Student: The target is a viroplasmin family protein from Vibrionaceae: MAKKKCAAHVVVQGHKPGVYTNFGDVKVQIDGYKGKVNWGCGSVVEAEQQYHAICAWRCSSPENKAEKLTLDKAKKIVASILG

The starting binder is an antibody Fv: VH: EVQLVESGGGLVQPGGSLRLSCAASGFTFSDYNMNWVRQAPGKGLEWVGEIRMEYADYTTHYAESVKGRFTISRDDSKNSLYLQMNSLKTEDTAVYYCARPTSVVHYFGGSYKPEDPWGQGTTVTVSS VL: DIVMTQTPLSLSVTPGQPASISCKSSQSLVSYSGTNRLNWVLQKPGQSPQRLIYEASNRDSGVPDRFSGSGSGTDFTLKISRVEAEDVGVYYCMQYRSLYTFGQGTKLEIK

Modelled complex:
């Protein structure tokens, strides 16, 4: 993972998925969570856009809503929707 | 138990300088953004500025009223937040609070309830 | 620079009666995700400020259900359904959509 400046963090799979601006709050959501999927973004707006893309993808079908994602697949979904 | 404790307030002449400290405990300080907020006597709350966490490269932002005169810094190894105040004016007289800002939160299925602790404040008086 | 305007600036209420405080912002507080970046904060006499409501309508832990927040965009309201003596203090709205700004405060007193 390359170091980069992050203003916000997306939690796609965790105790309470969402967008967080304090990394301590992210740790609460991913500690002890099997199958966590999360990543940082350079801005709050970018994080919100990417999280919303995952939400839209999940709402497109019952199969998508239930699917456990890997980091790679989640990133591909975001790229496909925001592309 | 999350605690924030300010110190370093006092009496200073106009044009002078003062450095405030905020000691944090009960949480991983380096993972959180921090705010300074002040309250002049008999007046309302005024945001002074923020410093972001290490993950956000310690970026700072300031209210226009203090920009260029105040500098926020932090020492994560000491769990400490600082406010360096230079070129002080009588209108800078206030109680100064450190606070952990509200996280931006968006999630499914209900409210996430982050703690937003405030310290007890330290008093700065700028007077001749 | 988002300006927050509160009305009224002072409110005197008979115990058991409702109170309502208005907060208006100079710009929309709605984030990209559709949430309102607005908190309500109470400062009781001689105490540090404490958050009551976050994201316009969510009560913090330990805040009685007689407090409710509502509104969206630029117009927000804090209501207290039955004011009690412990509710005295100064109430502030605060935006966190772009940096941070407080309203002027509304002083709540018991008459």
């Amino acid at each position: 993972m390359a170091k980069k400046k992050c203003a916000a963090h997306v939690v796609v799979q965790g105790h309470k998925p969402g967008v967080y601006t304090n990394f301590g709050d992210v740790k609460v959501q991913i500690d002890g969570y099997k199958g966590k999927v999360n990543w940082g973004c350079g801005s709050v707006v970018e994080a919100e856009q990417q999280y919303h893309a995952i939400c839209a993808w999940r709402c497109s079908s019952p199969e998508n809503k239930a699917e456990k994602l890997t980091l790679d697949k989640a990133k591909k979904i975001v790229a496909s929707i925001l592309g | 138990e999350v605690q924030l404790v300010e110190s370093g307030g006092g009496l200073v002449q106009p044009g002078g300088s003062l450095r405030l400290s905020c000691a944090a405990s009960g949480f991983t300080f380096s993972d959180y953004n921090m705010n300074w907020v002040r309250q002049a006597p008999g007046k309302g709350l005024e945001w002074v500025g923020e410093i972001r966490m290490e993950y956000a490269d310690y970026t700072t932002h300031y209210a226009e009223s203090v920009k260029g005169r105040f500098t926020i810094s932090r020492d994560d190894s000491k769990n400490s937040l600082y406010l360096q105040m230079n070129s002080l004016k009588t209108e800078d007289t206030a109680v100064y609070y450190c606070a952990r800002p509200t996280s931006v939160v968006h999630y499914f299925g209900g409210s996430y309830k982050p703690e937003d602790p405030w310290g007890q404040g330290t008093t700065v008086t700028v007077s001749s | 620079d988002i300006v927050m305007t509160q009305t009224p600036l002072s409110l005197s209420v008979t115990p058991g009666q409702p109170a309502s405080i208005s907060c208006k912002s100079s710009q929309s507080l709605v984030s990209y995700s559709g949430t309102n970046r607005l908190n309500w904060v109470l400062q009781k006499p001689g105490q540090s400020p404490q958050r009551l409501i976050y994201e316009a309508s969510n009560r913090d832990s330990g805040v009685p259900d007689r407090f409710s927040g509502s509104g969206s965009g630029t117009d927000f309201t804090l209501k207290i359904s039955r004011v009690e003596a412990e509710d005295v203090g100064v109430y502030y709205c605060m935006q966190y959509r772009s940096l941070y700004t407080f309203g002027q405060g509304t002083k709540l007193e018991i008459k």

Where do they meet?

Tutor: Every structure and binding outcome here is a computed prediction, not a measurement. With each chain numbered sequentially, the heavy-chain loops cover target K5 to H9 and much of K16 to K27, reaching Y51 and C55. The light chain meets a target helix around E48.

Student: After heavy-chain Y55→H, does the binder attach better?

Tutor: No, it is predicted to attach about as before. Histidine keeps the backbone hydrogen bond with target C6 and still lies against F23. The tyrosine's bond to target H9 goes, apparently at little cost. The starting design remains the parent sequence.

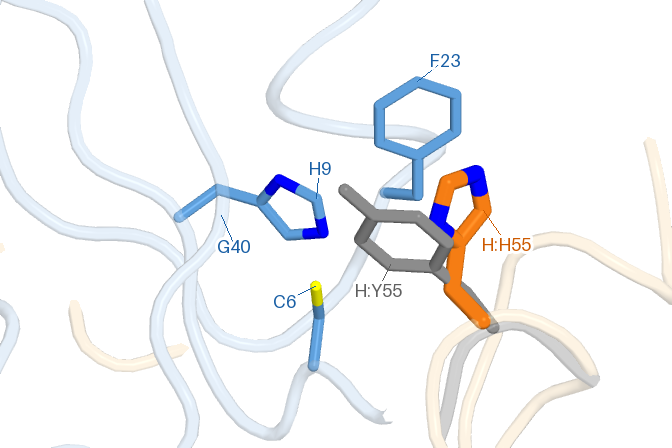
Heavy-chain Y55→H, with the old side chain gray, the new one orange, and target residues including C6, H9 and F23 blue. Here and below, any dashes link polar atoms that lie close in one sampled model; the text goes by what most predictions agree on, which may be fewer bonds.

Student: With heavy-chain Y55→H/S103→Y/H106→V, is binding tightened or loosened?

Tutor: Tightened, by the look of the prediction, and this mutant becomes the parent sequence. Heavy-chain H55 behaves as before. Heavy-chain Y103 gives up serine's bond to target D25 and rests its ring on T21. Heavy-chain V106 loses histidine's backbone bond to target V19 and its contact with Y51. The mutations arrive together, so none can take the credit alone.

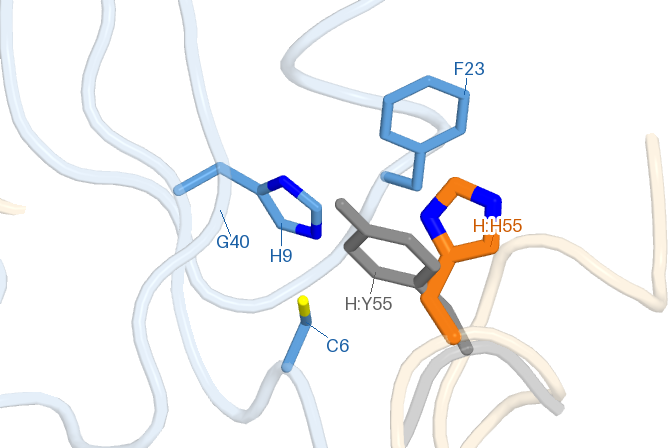
Heavy-chain Y55→H in the triple mutant, beside target C6, H9 and F23.

Student: After heavy-chain V106→H, does it bind more or less avidly?

Tutor: Apparently neither; predicted binding looks unchanged, and valine stays. The restored histidine only grazes target P17 and G18, much as valine does. Heavy-chain V105 gains contact with target V19, while light-chain S33 loses its bond to target E48. Valine thus seems unnecessary for the triple mutant's gain.

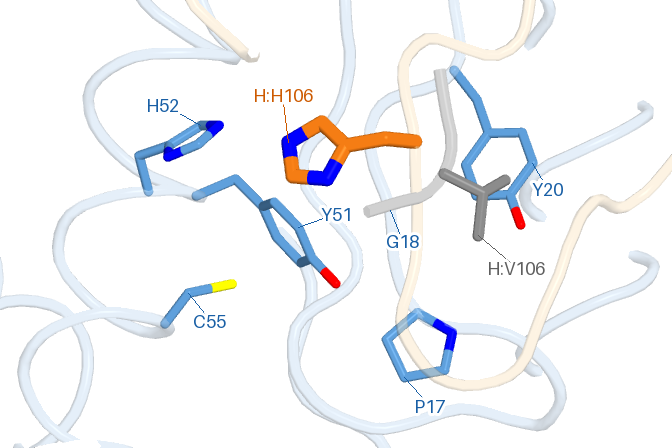
Heavy-chain V106→H, with target P17, G18, Y20 and Y51.

Student: If heavy-chain A56→Y goes in, is the complex more or less stable?

Tutor: Less stable, as modelled. Alanine hardly reaches the target, whereas tyrosine lies across target C6 to H9 and T21, hydrogen bonding to H9. Neighbouring heavy-chain H55 also gains a bond to target H9, but loses its hold on C6 and F23. The added bulk may displace more useful contacts than it makes.

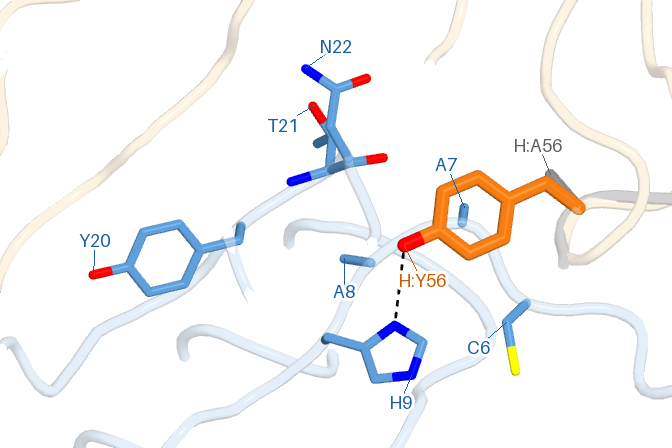
Heavy-chain A56→Y, with target C6, A7, A8, H9 and T21.

Student: Does it attach better with heavy-chain Y32→F/F108→M plus light-chain S33→Y?

Tutor: No, it is expected to attach less well. Heavy-chain F32 keeps the contacts with target N22 and G24. Heavy-chain M108 loses phenylalanine's packing against target C55, and light-chain Y33 trades a hydrogen bond to target E48 for contact with Y51 and H52. Either loss could matter, but this mutant cannot separate them.

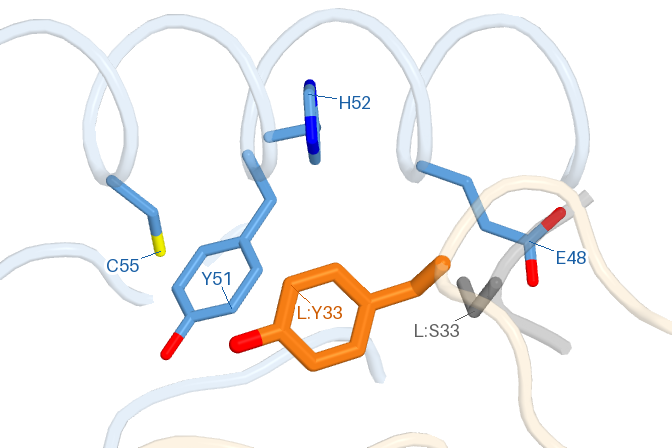
Light-chain S33→Y, with target E48, Y51 and H52.

Student: Does heavy-chain N33→Y tighten or loosen binding?

Tutor: It loosens predicted binding greatly. The small, polar asparagine hydrogen bonds to target N22 through both backbone and side chain. With tyrosine, no reliable arrangement of the complex emerges, so its contacts are unknown. Plausibly, a large ring cannot fit where the amide sits.

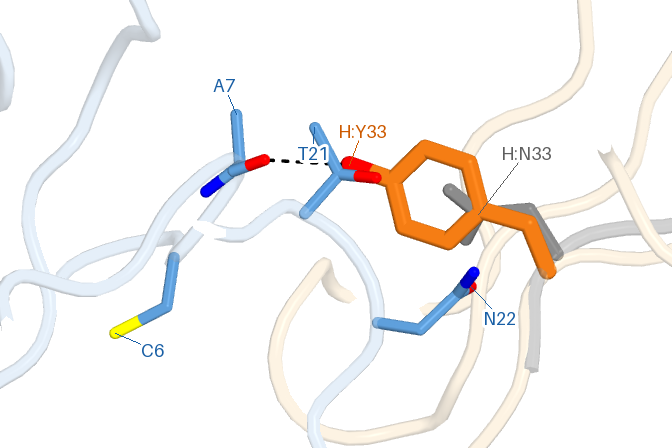
Heavy-chain N33→Y, with target C6, A7, T21 and N22.

Student: After heavy-chain M53→D, does it bind more or less avidly?

Tutor: More avidly, the prediction suggests, so this becomes the parent sequence. Methionine leans on target N22 and F23, while the shorter aspartate only brushes them. Nearby, heavy-chain R52 gains a hydrogen bond to the backbone of target A7, and heavy-chain A56 pairs its backbone with target C6. The benefit may be indirect, with the loop settling more easily against the target.

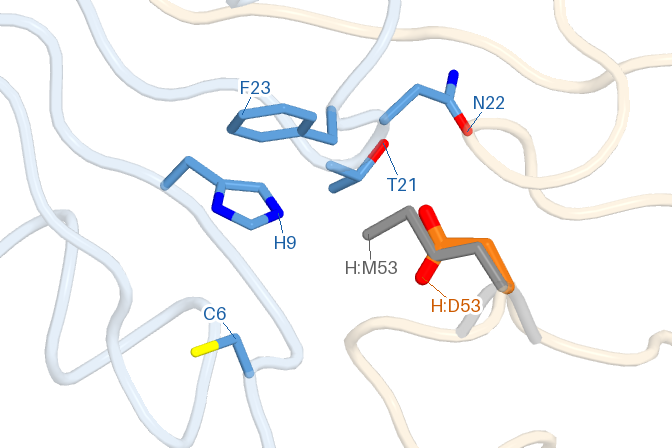
Heavy-chain M53→D, with target T21, N22 and F23.

Student: Would heavy-chain Y103→S make the complex more or less stable?

Tutor: It is computed to be about equally stable, and tyrosine stays. Serine replaces ring packing on target T21 with hydrogen bonds to T21 and D25. Heavy-chain V104 shifts from target Y20 to T21, while the newly gained bonds from heavy-chain R52 and A56 disappear. In this parent sequence, gains and losses seem to balance.

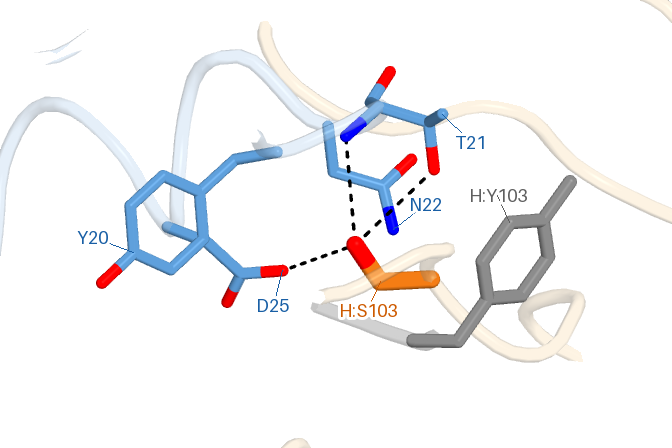
Heavy-chain Y103→S, with target Y20, T21, N22 and D25.

Student: After heavy-chain P101→F, does it attach better than before?

Tutor: Yes, it is predicted to attach better, and this mutant becomes the parent sequence. Both residues bond to target N22 through the backbone, so the ring adds no direct contact. Further along, heavy-chain Y107 leaves target C55, settles on G18 and hydrogen bonds to H52. Heavy-chain A56 and light-chain S31 lose their bonds to target C6 and E48, respectively. Replacing the rigid proline probably reshapes the long CDR-H3 loop.

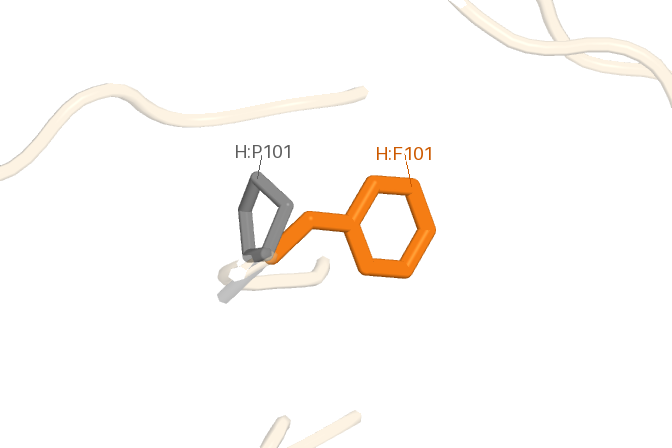
Heavy-chain P101→F, with no target residue near enough to draw.

Student: With heavy-chain V104→G, is binding tightened or loosened?

Tutor: Loosened, going by the prediction. Valine rests against target Y20, which glycine, lacking a side chain, scarcely reaches. Heavy-chain Y107 also loses its contact with target G18 and its bonds to P17 and H52. Glycine may both remove a hydrophobic contact and leave the loop too flexible.

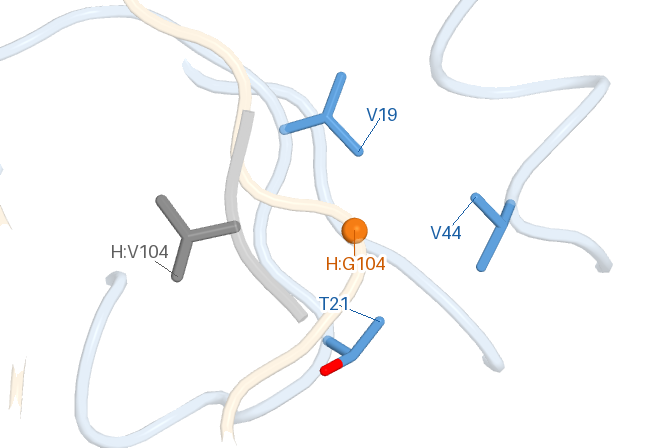
Heavy-chain V104→G, with the old binder laid onto the new pose beside target V19, T21 and V44.

Student: Does heavy-chain H55→E make it bind more or less avidly?

Tutor: Apparently neither; modelled binding is about the same, so histidine stays. Glutamate preserves the backbone bond with target C6 and the packing against H9 and F23, while heavy-chain D53 gains a bond to the backbone of target F23. Backbone placement seems to matter more here than a ring or a charge.

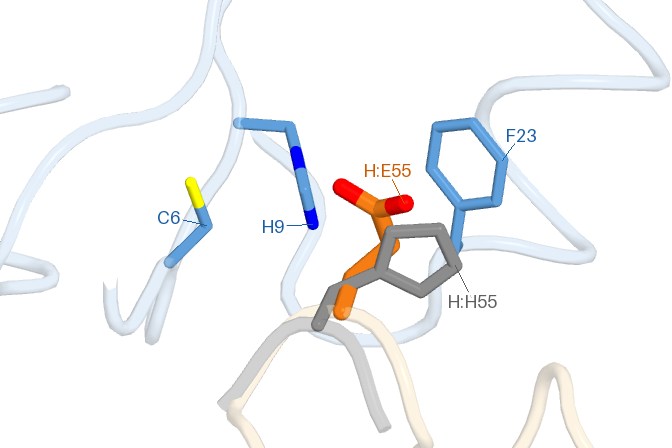
Heavy-chain H55→E, with target C6, H9 and F23.

Student: If heavy-chain F101→T goes in, is the complex more or less stable?

Tutor: Far less stable, as computed. Threonine keeps the backbone bond to target N22, and light-chain S31 regains its bond to target E48. But heavy-chain Y107 loses its bonds to target P17 and H52 and its contact with G18. This suggests that phenylalanine supports the loop in a way a small polar residue cannot, and that merely removing proline is not enough.

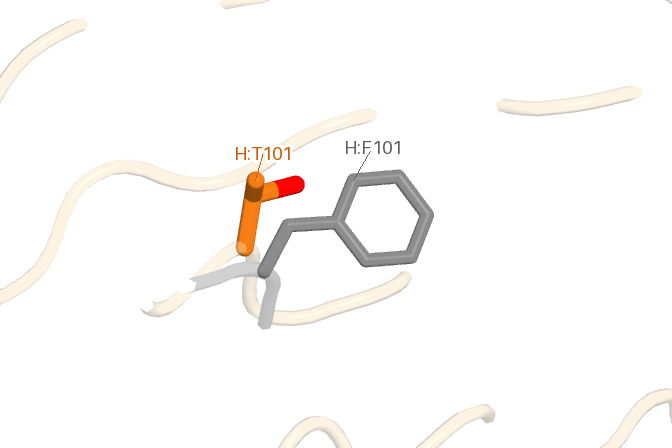
Heavy-chain F101→T, with no target residue close enough to show.

Student: After heavy-chain P114→K, does it attach better?

Tutor: No, it is predicted to attach less well. Proline sits against target D25, and lysine forms a salt bridge with it. Although heavy-chain F108 also gains contact with target C55, heavy-chain G109 loses its bond to target K16, and heavy-chain Y112 comes away from target K16 and V28. The charge pair apparently fails to repay the disturbance to the loop.

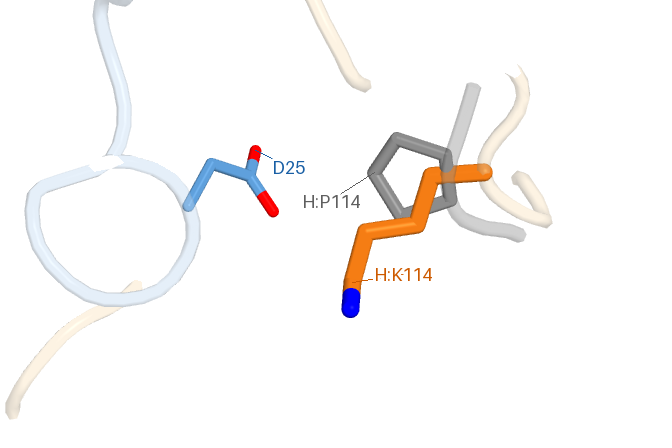
Heavy-chain P114→K, with target D25.

Student: In the current parent sequence, does heavy-chain Y103→S tighten or loosen binding?

Tutor: It loosens it sharply, by the look of the prediction. Here tyrosine pairs its backbone with target T21, lies against T21 and V44, and hydrogen bonds to E48. Serine bonds only to T21. Heavy-chain V106 gains a backbone bond to target V19, but heavy-chain Y107 loses contacts with target P17, G18 and Y51. The same mutation is neutral without heavy-chain F101, so that residue seems to give the tyrosine a larger role.

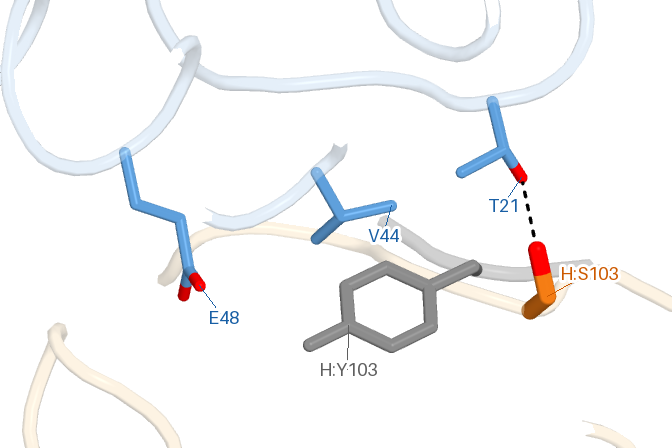
Heavy-chain Y103→S, with target T21, V44 and E48.

Student: After heavy-chain A56→W/Y107→F plus light-chain Y32→T, does it bind more or less avidly?

Tutor: Much less avidly, according to the prediction. Heavy-chain W56 spreads over target A7 to H9, and heavy-chain H55 again loses its backbone bond to target C6. Heavy-chain F107, lacking the hydroxyl that bonds to target H52, retains only the contact with Y51. Light-chain T32 hydrogen bonds to target E48 but gives up the ring's packing along that helix. The blame cannot be assigned to any one mutation.

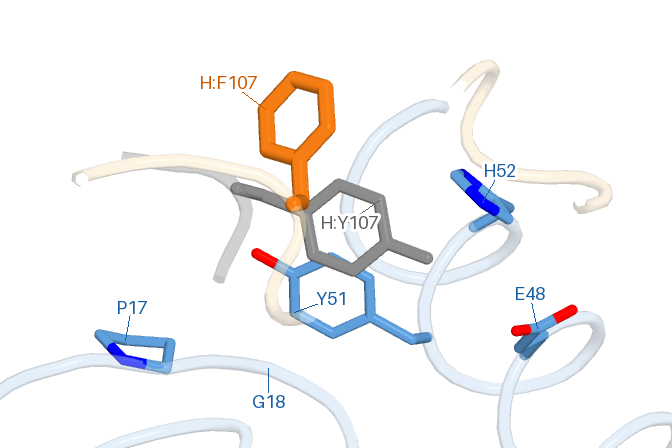
Heavy-chain Y107→F, with target P17, G18, Y51 and H52.

Student: Which design comes out best overall?

Tutor: The one carrying heavy-chain M53→D/Y55→H/P101→F/S103→Y/H106→V. It is predicted to bind far better than the start, with a confidently modelled interface. Its sequence is: VH: EVQLVESGGGLVQPGGSLRLSCAASGFTFSDYNMNWVRQAPGKGLEWVGEIRDEHADYTTHYAESVKGRFTISRDDSKNSLYLQMNSLKTEDTAVYYCARFTYVVVYFGGSYKPEDPWGQGTTVTVSS VL: DIVMTQTPLSLSVTPGQPASISCKSSQSLVSYSGTNRLNWVLQKPGQSPQRLIYEASNRDSGVPDRFSGSGSGTDFTLKISRVEAEDVGVYYCMQYRSLYTFGQGTKLEIK

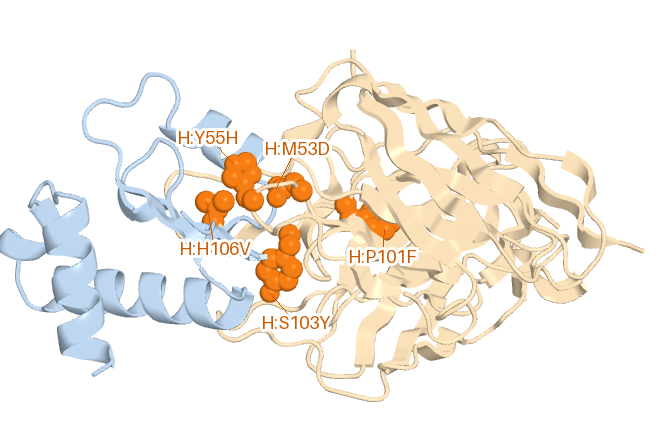
The whole final complex, with the target pale blue, the binder pale orange and the side chains that differ from the start as orange spheres.

Student: What does this target want from a binder?

Tutor: The predictions favor a compact polar fit around target T21 to K27, with heavy-chain N33 bonding to target N22 and heavy-chain D31 forming a salt bridge with target K27. They also favor a well-supported CDR-H3. On the heavy chain, that means phenylalanine at 101, valine at 104 against target Y20, proline at 114, and tyrosines at 103, 107 and 112, which combine ring packing with hydrogen bonds to target E48, H52 and D25, respectively. Light-chain Y32 adds a ring against the target helix.

Heavy-chain position 53 does better with aspartate than methionine. Heavy-chain position 55 accepts tyrosine, histidine or glutamate, each keeping the backbone bond to target C6. The predictions disfavor a bulky ring at heavy-chain 33 or 56, smaller residues at heavy-chain 101, 103 or 104 in the final loop, and new contacts, even a salt bridge, that pull that loop off its existing ones.